# A nanobody against a polymerase beta nucleotidyltransferase domain

The target was a polymerase beta nucleotidyltransferase domain-containing protein from Gammaproteobacteria.

Target sequence: MNDPIINGLISLAQKDNDIAALWLYGSRAKGNFSAESDYDLAVLFNNRIADKLDSRLRPELLAIDWRSSFQNRKLELSILDVNQVMIPLAFNAINGKLLYSNDKGLRMCAEAIICSKAELDFKHNNL

Starting nanobody, numbered sequentially along the chain: DVQLVESGGGLVHPGGSLRLSCAASGRTSSIYSTGWFRQAPGKDREFVAAISASGDDTYYADSVQGRFTISRDNDKNSVYLQMNSLKPEDTAVYYCAARDRYRSYSGGRIFAYWGRGTQVTVSS

Here is the predicted structure of the unmutated complex.
Amino acid sequence: MNDPIINGLISLAQKDNDIAALWLYGSRAKGNFSAESDYDLAVLFNNRIADKLDSRLRPELLAIDWRSSFQNRKLELSILDVNQVMIPLAFNAINGKLLYSNDKGLRMCAEAIICSKAELDFKHNNL
Amino acid sequence: DVQLVESGGGLVHPGGSLRLSCAASGRTSSIYSTGWFRQAPGKDREFVAAISASGDDTYYADSVQGRFTISRDNDKNSVYLQMNSLKPEDTAVYYCAARDRYRSYSGGRIFAYWGRGTQVTVSS
Repeated sequence: MNDPIINGLISLAQKDNDIAALWLYGSRAKGNFSAESDYDLAVLFNNRIADKLDSRLRPELLAIDWRSSFQNRKLELSILDVNQVMIPLAFNAINGKLLYSNDKGLRMCAEAIICSKAELDFKHNNL
Repeated sequence: DVQLVESGGGLVHPGGSLRLSCAASGRTSSIYSTGWFRQAPGKDREFVAAISASGDDTYYADSVQGRFTISRDNDKNSVYLQMNSLKPEDTAVYYCAARDRYRSYSGGRIFAYWGRGTQVTVSS
């Protein structure tokens, strides 16, 4: 996949010392997309924010700054924090396309926790 | 060291308008995304609006969407909140807050700099 926007997103993540991993999910990750499709992104941060309001705002503030880094005013992107969203959404996001990772241990630990919780939820709901 | 000073608060009738200003001084080159928060007596502080460092993108709380507009003038190191169609429930102390470009989440908050606030009162 040779997408200038994806390359730009990877570059932005590389420059941010707080980002441990970046995934693409949704229609663009599945290859079922148009030029007008949103960029659905998920991030893993390498540090935690104790304040609940700030924690919720963190990915939204990142999204407005990242959107502003591109000259395409029609660019639509969203960013979720894999540690803030409901497990079904987090599970869907980490099963998308891994775009960037700079801390394999932290990422694999986060993915293992999300996968374990998704599996437990699935078994509970099916029993 | 960055200082933020809010101005433009006051008393206004319901349906009226006010424009808040947030002027930054000191190491203004370290200022990144900037936003407005508000707090009414006896209530938790709530988010109002935020604007990207370039000024090209914004994010609003649902309660103010369509009525408030955040903007910035980087030449004047200032951020503005245009508040239209004001309601009594908009009555609060309004605070300007800014992130640091060279970010470390000191103290567990993403906004490193805070103003002292300006009172907005919407009353008959």

All structures and binding outcomes here are predictions from modelled complexes, not measurements.

## CDR1 and the target's Asp65

The first mutant, with aspartate in place of Ser33 in the binder's CDR1, was predicted to bind far worse than the starting design. The serine had hydrogen-bonded to Asp65 on a target helix, and without it the complex could not be modelled reliably. Setting one carboxylate against another probably turned an attraction into a repulsion.

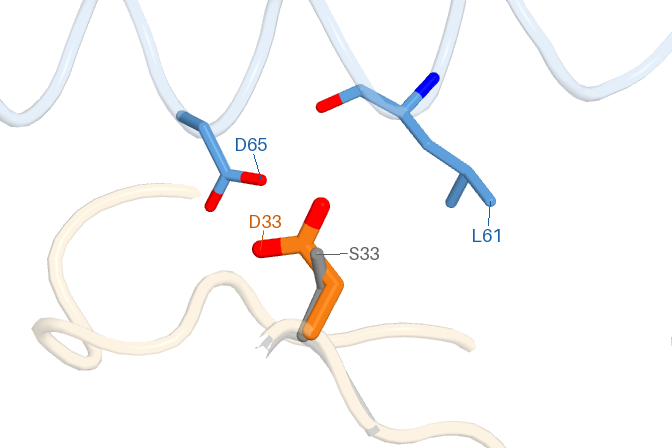
Aspartate in place of Ser33, laid onto the earlier pose near the target's Leu61 and Asp65, with the old side chain gray, the new one orange and target residues blue. Each close-up shows one of several predicted models, with close polar atoms joined by dashes; the text counts only contacts that most of the models share.

## CDR3 and the surface around Asp54

Alanine in place of Ile110, in CDR3, also scored far below the parent sequence. Isoleucine had nestled among the target's Ile49, Asp54, Arg58 and Leu61, with a backbone hydrogen bond to Asp54. The mutant had no dependable docking position, presumably because a methyl group could not fill that space.

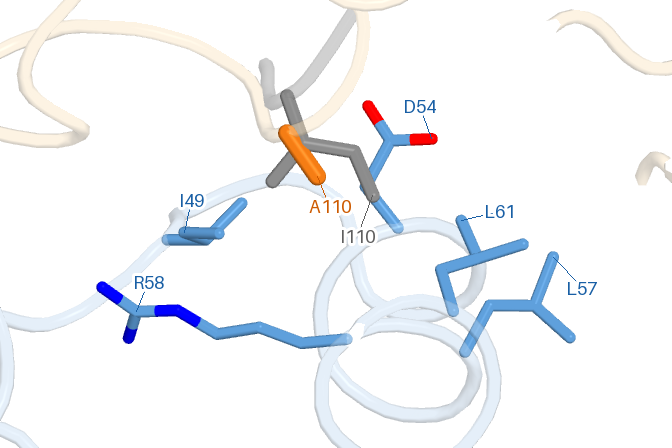
Alanine in place of Ile110, with the target's Ile49, Asp54, Leu57, Arg58 and Leu61.

Two CDR3 mutations together, glutamine in place of Tyr105 and asparagine in place of Arg109, underperformed in silico. Tyrosine had touched the target's Ile49 and hydrogen-bonded to Arg58, whereas glutamine lay against Asn47 and Ile49 and made a backbone hydrogen bond to Asp18. Arginine's salt bridges to the target's Asp51 and Asp54 gave way to glancing contacts. New interactions elsewhere, including a bridge from the binder's Arg45 to Asp54, did not compensate. Lost charge pairing was a plausible cause, though neither mutation was tested alone.

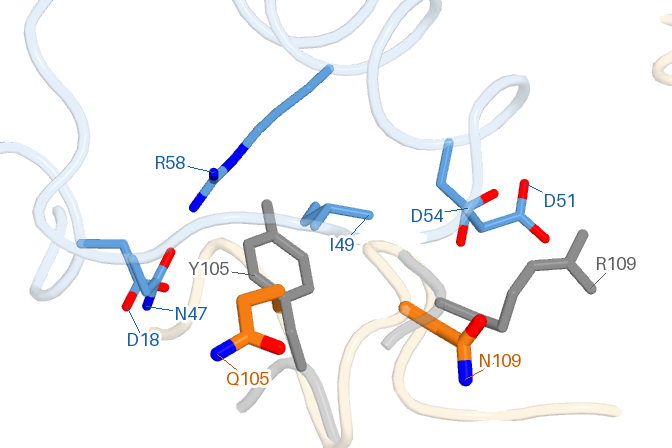
Glutamine in place of Tyr105 and asparagine in place of Arg109, with the target's Asp18, Asn47, Ile49, Asp51, Asp54 and Arg58.

With tryptophan in place of Phe111, also in CDR3, the design ranked far lower. The new ring kept phenylalanine's contact with the target's Leu61 and even added a hydrogen bond to Asp54. In CDR2, however, Ser52 lost touch with the target's Asp65, and Tyr59 with Leu57. The larger ring may have altered how the whole binder sat.

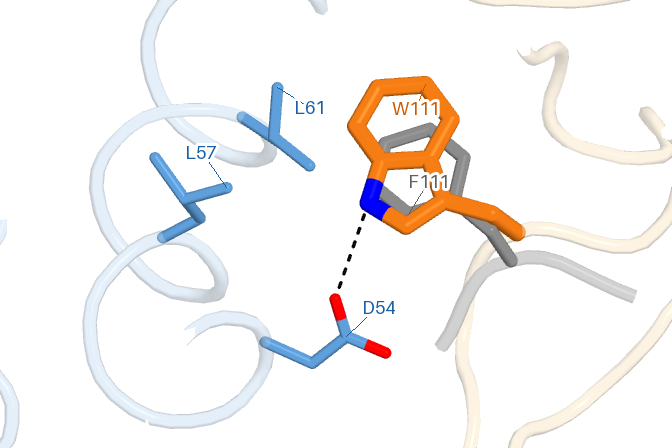
Tryptophan in place of Phe111, with the target's Asp54, Leu57 and Leu61.

## CDR1 and CDR2 along the helix from Ile64 to Ser68

Lysine in place of Tyr32, combined with threonine in place of Ser33, was expected to hurt binding. These CDR1 mutations looked reasonable locally: lysine formed a salt bridge with the target's Asp65, where tyrosine had simply rested, and threonine retained the hydrogen bond. But the binder's Ser52 lost its contacts with Ile64, Asp65 and Ser68. Either mutation could have disturbed the neighbouring loop.

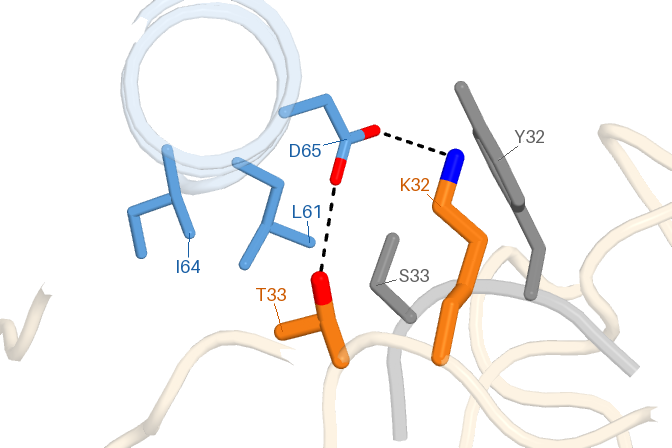
Lysine in place of Tyr32 and threonine in place of Ser33, with the target's Leu61, Ile64 and Asp65.

Serine in place of Thr58, in the binder's CDR2, outperformed the starting design in silico and was carried into the parent sequence. Both residues only grazed the target's Ile64, so local contacts did not explain the gain. A salt bridge appeared between framework Arg45 and the target's Asp54, perhaps reflecting a small shift in the binder's position.

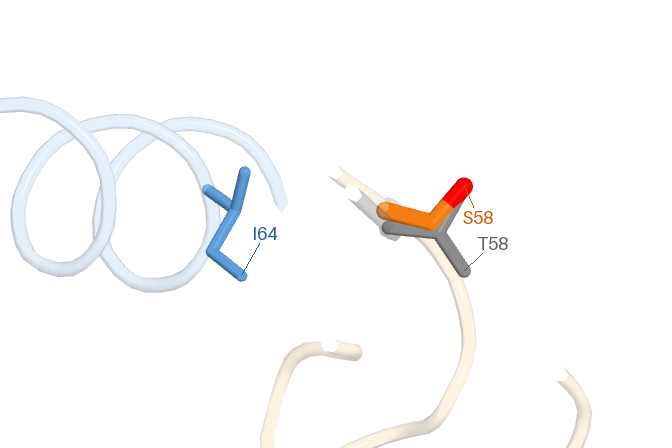
Serine in place of Thr58, with the target's Ile64.

A mutant carrying tyrosine in place of Ser54, also in CDR2, ranked lower than this new parent sequence. The ring made no more of the target's Ser68 than serine had. The binder's Asp56 gained a hydrogen bond to Ser68, while Ser52 lost its own, along with its Asp65 contact. The added bulk seemed to rearrange the loop without finding a surface to cover.

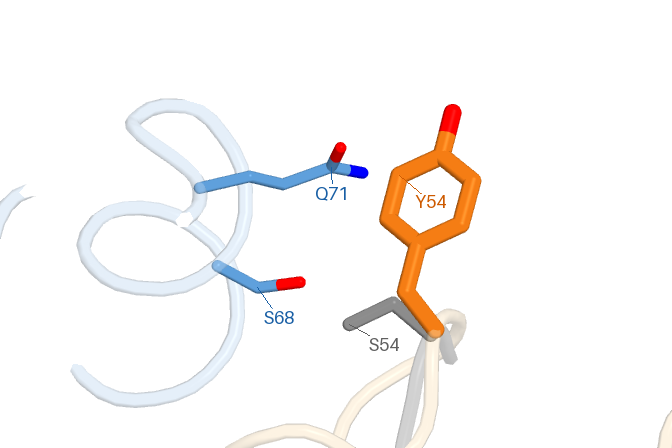
Tyrosine in place of Ser54, with the target's Ser68 and Gln71.

## The patch around Leu57 and Leu61 and its acidic rim

Arginine in place of Ser106 and leucine in place of Ile110, both in CDR3, were together predicted to bind better, and both joined the parent sequence. Serine had touched the target's Asn47, but arginine found no lasting partner. Leucine kept the backbone hydrogen bond to Asp54 and the contacts with Ile49 and Leu61, and it reached Leu57 and Arg58, which isoleucine did not in the preceding model. The binder's Arg109 switched its salt bridge from Asp51 to Asp54, and Arg45 let go of Asp54. Leucine's different branching may have fitted better, although this pair alone could not assign credit.

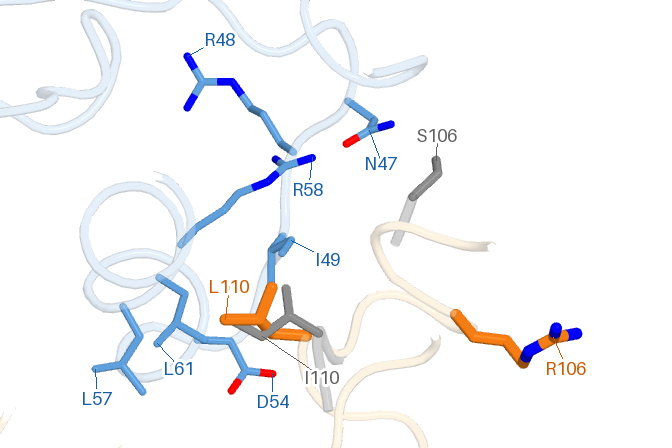
Arginine in place of Ser106 and leucine in place of Ile110, with the target's Asn47, Ile49, Asp54, Leu57, Arg58 and Leu61.

Tryptophan in place of Leu110 scored far below the parent sequence. Leucine's broad set of contacts gave way to a complex with no trustworthy arrangement. Taken with the alanine mutant, this suggested a site of limited size, which a medium aliphatic side chain filled and an indole overfilled.

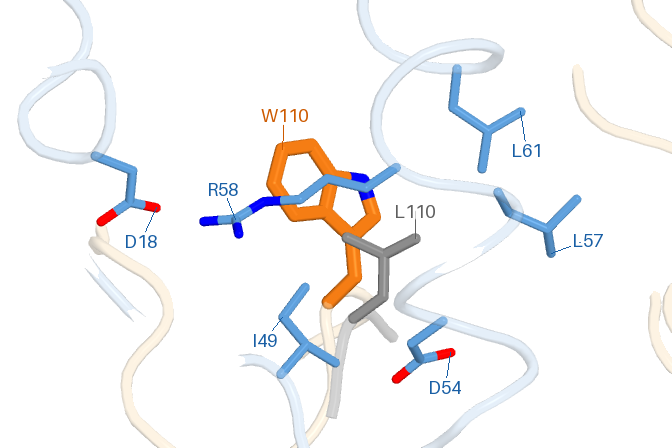
Tryptophan in place of Leu110, with the target's Ile49, Asp54, Leu57, Arg58 and Leu61.

Predicted binding was also far worse with aspartate in place of Tyr59, in CDR2, and lysine in place of Arg109, in CDR3. Tyrosine had covered the target's Leu57 and Glu60, whereas aspartate brought a negative charge close to that glutamate. Lysine preserved arginine's charge but not its salt bridge to Asp54, and the binder's Leu110 slipped off Leu61. Repulsion and the lost bridge could both have contributed.

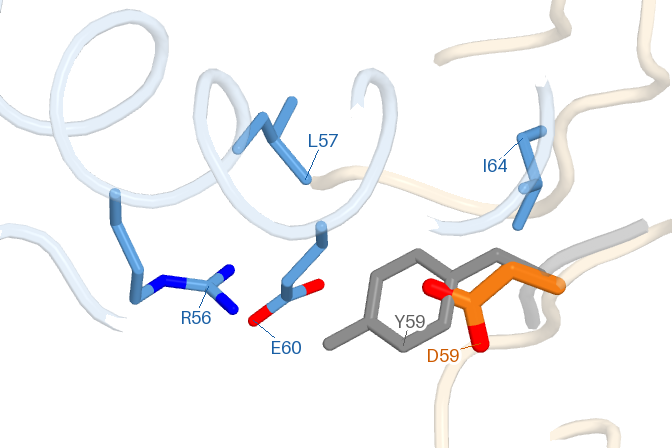
Aspartate in place of Tyr59, with the target's Arg56, Leu57, Glu60 and Ile64.

## The loops facing Asp65 and Arg67

Histidine in place of Ser33 ranked far lower, and the binder could no longer be placed with confidence. Histidine can donate a hydrogen bond, as serine did to the target's Asp65, but its ring needs much more room. Since every replacement tried here was larger than serine, crowding may have mattered as well as charge.

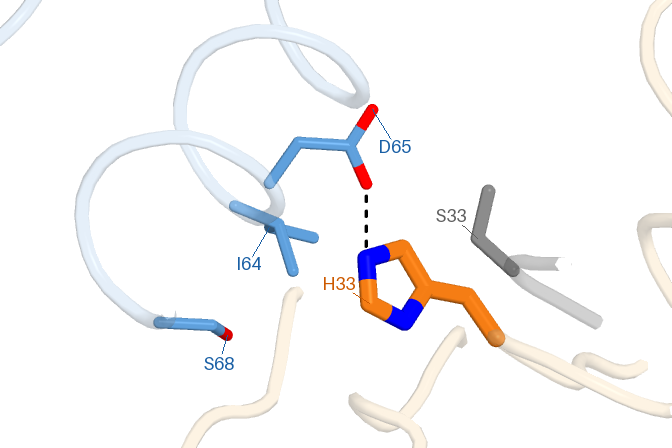
Histidine in place of Ser33, with the target's Ile64, Asp65 and Ser68.

Next door in CDR1, asparagine in place of Tyr32 left the ranking about the same and was not kept. It only brushed the target's Asp65, where the ring had lain. The binder's Ala53 also lost a backbone hydrogen bond to Asp65, and Ser52 and Leu110 each shed a contact. Apparently these interactions were dispensable.

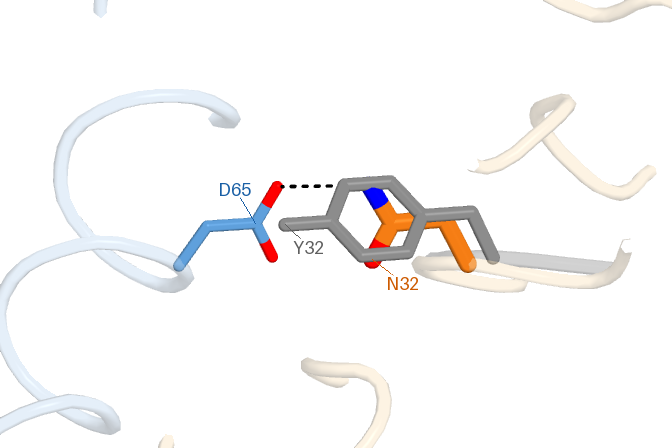
Asparagine in place of Tyr32, with the target's Asp65.

Arginine in place of Tyr32 likewise scored level with the parent sequence, which stayed unchanged. It formed a salt bridge with the target's Asp65, but the binder's Arg99 lost its bridge to the same residue, and Asp57 lay less closely against the target's Arg67. One charge pair seemed merely to have replaced another.

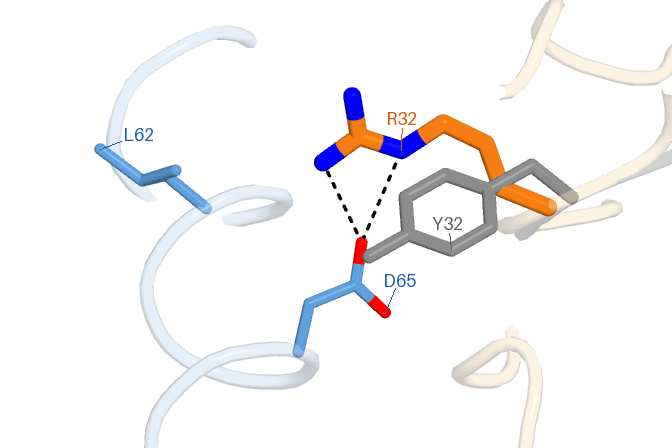
Arginine in place of Tyr32, with the target's Leu62 and Asp65.

Serine in place of Asp57, in the binder's CDR2, was expected to help, and this mutant became the parent sequence. Aspartate had touched the target's Ile64 and formed a salt bridge with Arg67; serine kept the first contact and hydrogen-bonded to Arg67 instead. The binder's Tyr105 gained a hydrogen bond to Asn47, while Phe47 left the target's Leu53, and Ser52 and Ala53 drew away from Asp65. Removing a negative charge near a helix bearing Glu60 and Asp65 may have been worth more than the salt bridge.

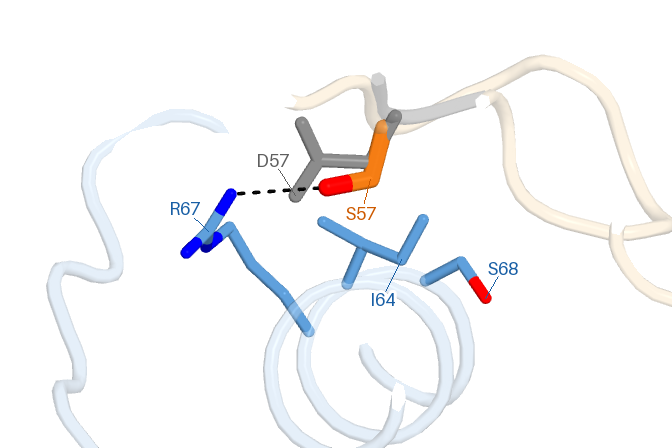
Serine in place of Asp57, with the target's Ile64, Arg67 and Ser68.

Phenylalanine in place of Tyr32 was predicted to bind about as well as the parent sequence and was not adopted. Its ring rested on the target's Asp65 as tyrosine's had, although the binder's Ser33 lost its hydrogen bond there. The tyrosine hydroxyl appeared to add little, and the neutral outcome hinted that Ser33's small size mattered more than its bond.

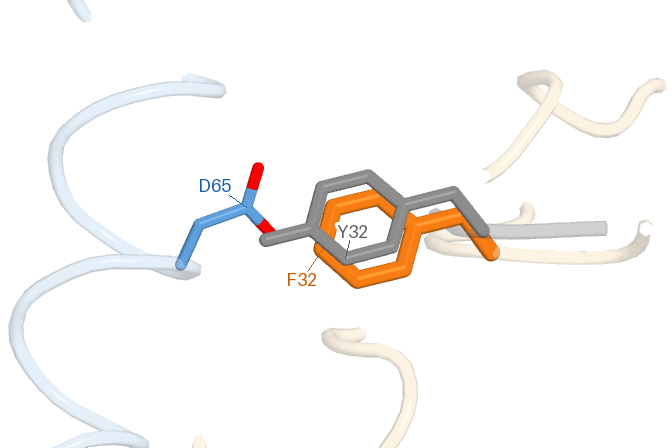
Phenylalanine in place of Tyr32, with the target's Asp65.

## The margins of the interface

Asparagine in place of Ser104, in CDR3, made no appreciable difference in silico and was not retained. Both residues hydrogen-bonded to Asp18 in a target loop, so either small polar group seemed adequate. The binder's Tyr105 lost some contact with Asn47 at no evident cost.

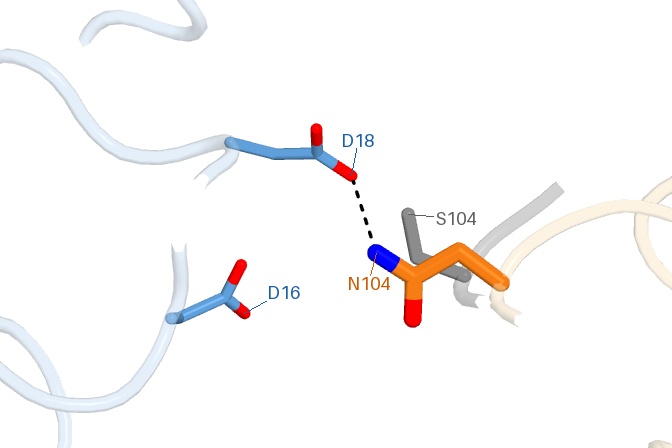
Asparagine in place of Ser104, with the target's Asp16 and Asp18.

The ranking also held steady with tryptophan in place of Ala53, in CDR2, and alanine stayed. Each made only marginal contact with the target's Asp65. The large ring probably pointed away from the interface, where it could neither clash nor contribute.

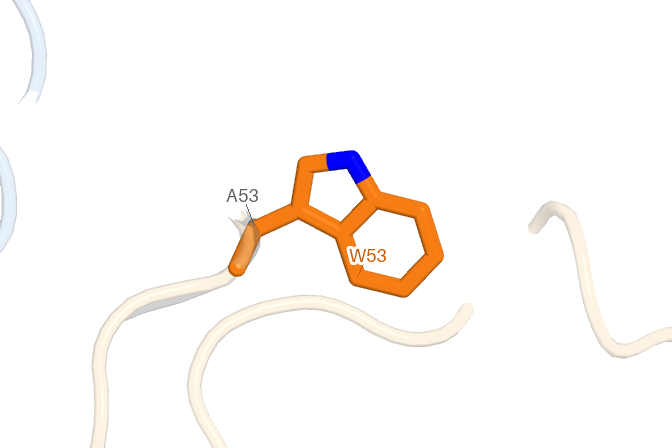
Tryptophan in place of Ala53, with no target residue close enough to draw.

Restoring serine in place of Arg106, in CDR3, scored about the same, so arginine remained. Neither residue engaged the target consistently. Although tested in a later background, this reversal suggested that Leu110 had supplied the gain when the two arrived together.

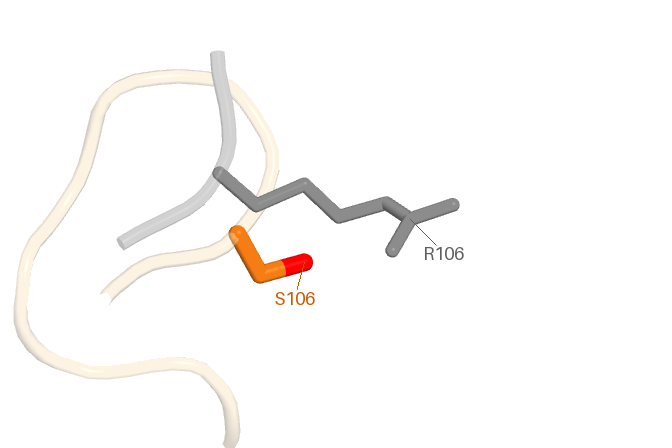
Serine in place of Arg106, with no target residue close enough to draw.

## The assembled interface

The best design carried Ser57, Ser58, Arg106 and Leu110. It ranked far higher than the starting nanobody, and its interface was predicted with confidence.

Final sequence: DVQLVESGGGLVHPGGSLRLSCAASGRTSSIYSTGWFRQAPGKDREFVAAISASGDSSYYADSVQGRFTISRDNDKNSVYLQMNSLKPEDTAVYYCAARDRYRSYRGGRLFAYWGRGTQVTVSS

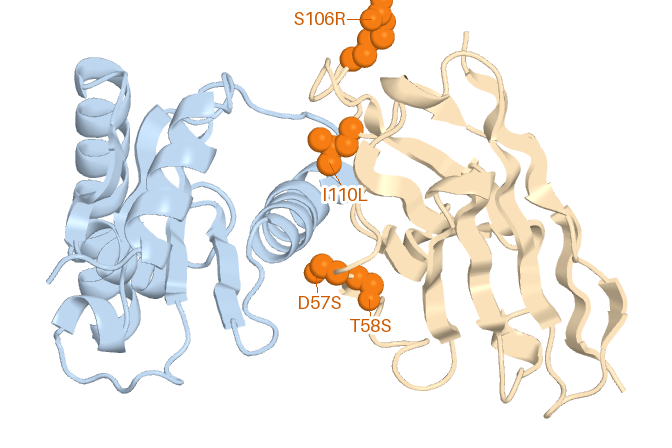
The whole final complex, with the target pale blue, the binder pale orange and side chains that differ from the start as orange spheres.

## What this target wants from a binder

The predictions favored a closely fitted hydrophobic centre over the target's Ile49, Leu53, Leu57 and Leu61. On the binder, that meant a medium aliphatic residue at 110, preferably leucine, and phenylalanine at 111, with framework Phe37 and Phe47 covering Leu53 and Leu57 between them. Alanine at 110 and tryptophan at either 110 or 111 were strongly disfavored.

Around that centre, the models preferred small, uncharged binder residues: serine at 33 facing Asp65, at 57 facing Ile64 and Arg67, and at 54 and 58. They also supported keeping Arg109 at the target's Asp51 and Asp54, Tyr59 against Glu60 and Tyr105 by Asn47, although those three were only changed in pairs. Binder positions 32, 53, 104 and 106 tolerated the single mutations tried.

The main things to avoid, by these predictions, were negative charge beside the target's Asp65 or Glu60 and extra bulk in tight sites. An added hydrogen bond or salt bridge was no guarantee of a better design when neighbouring contacts were lost.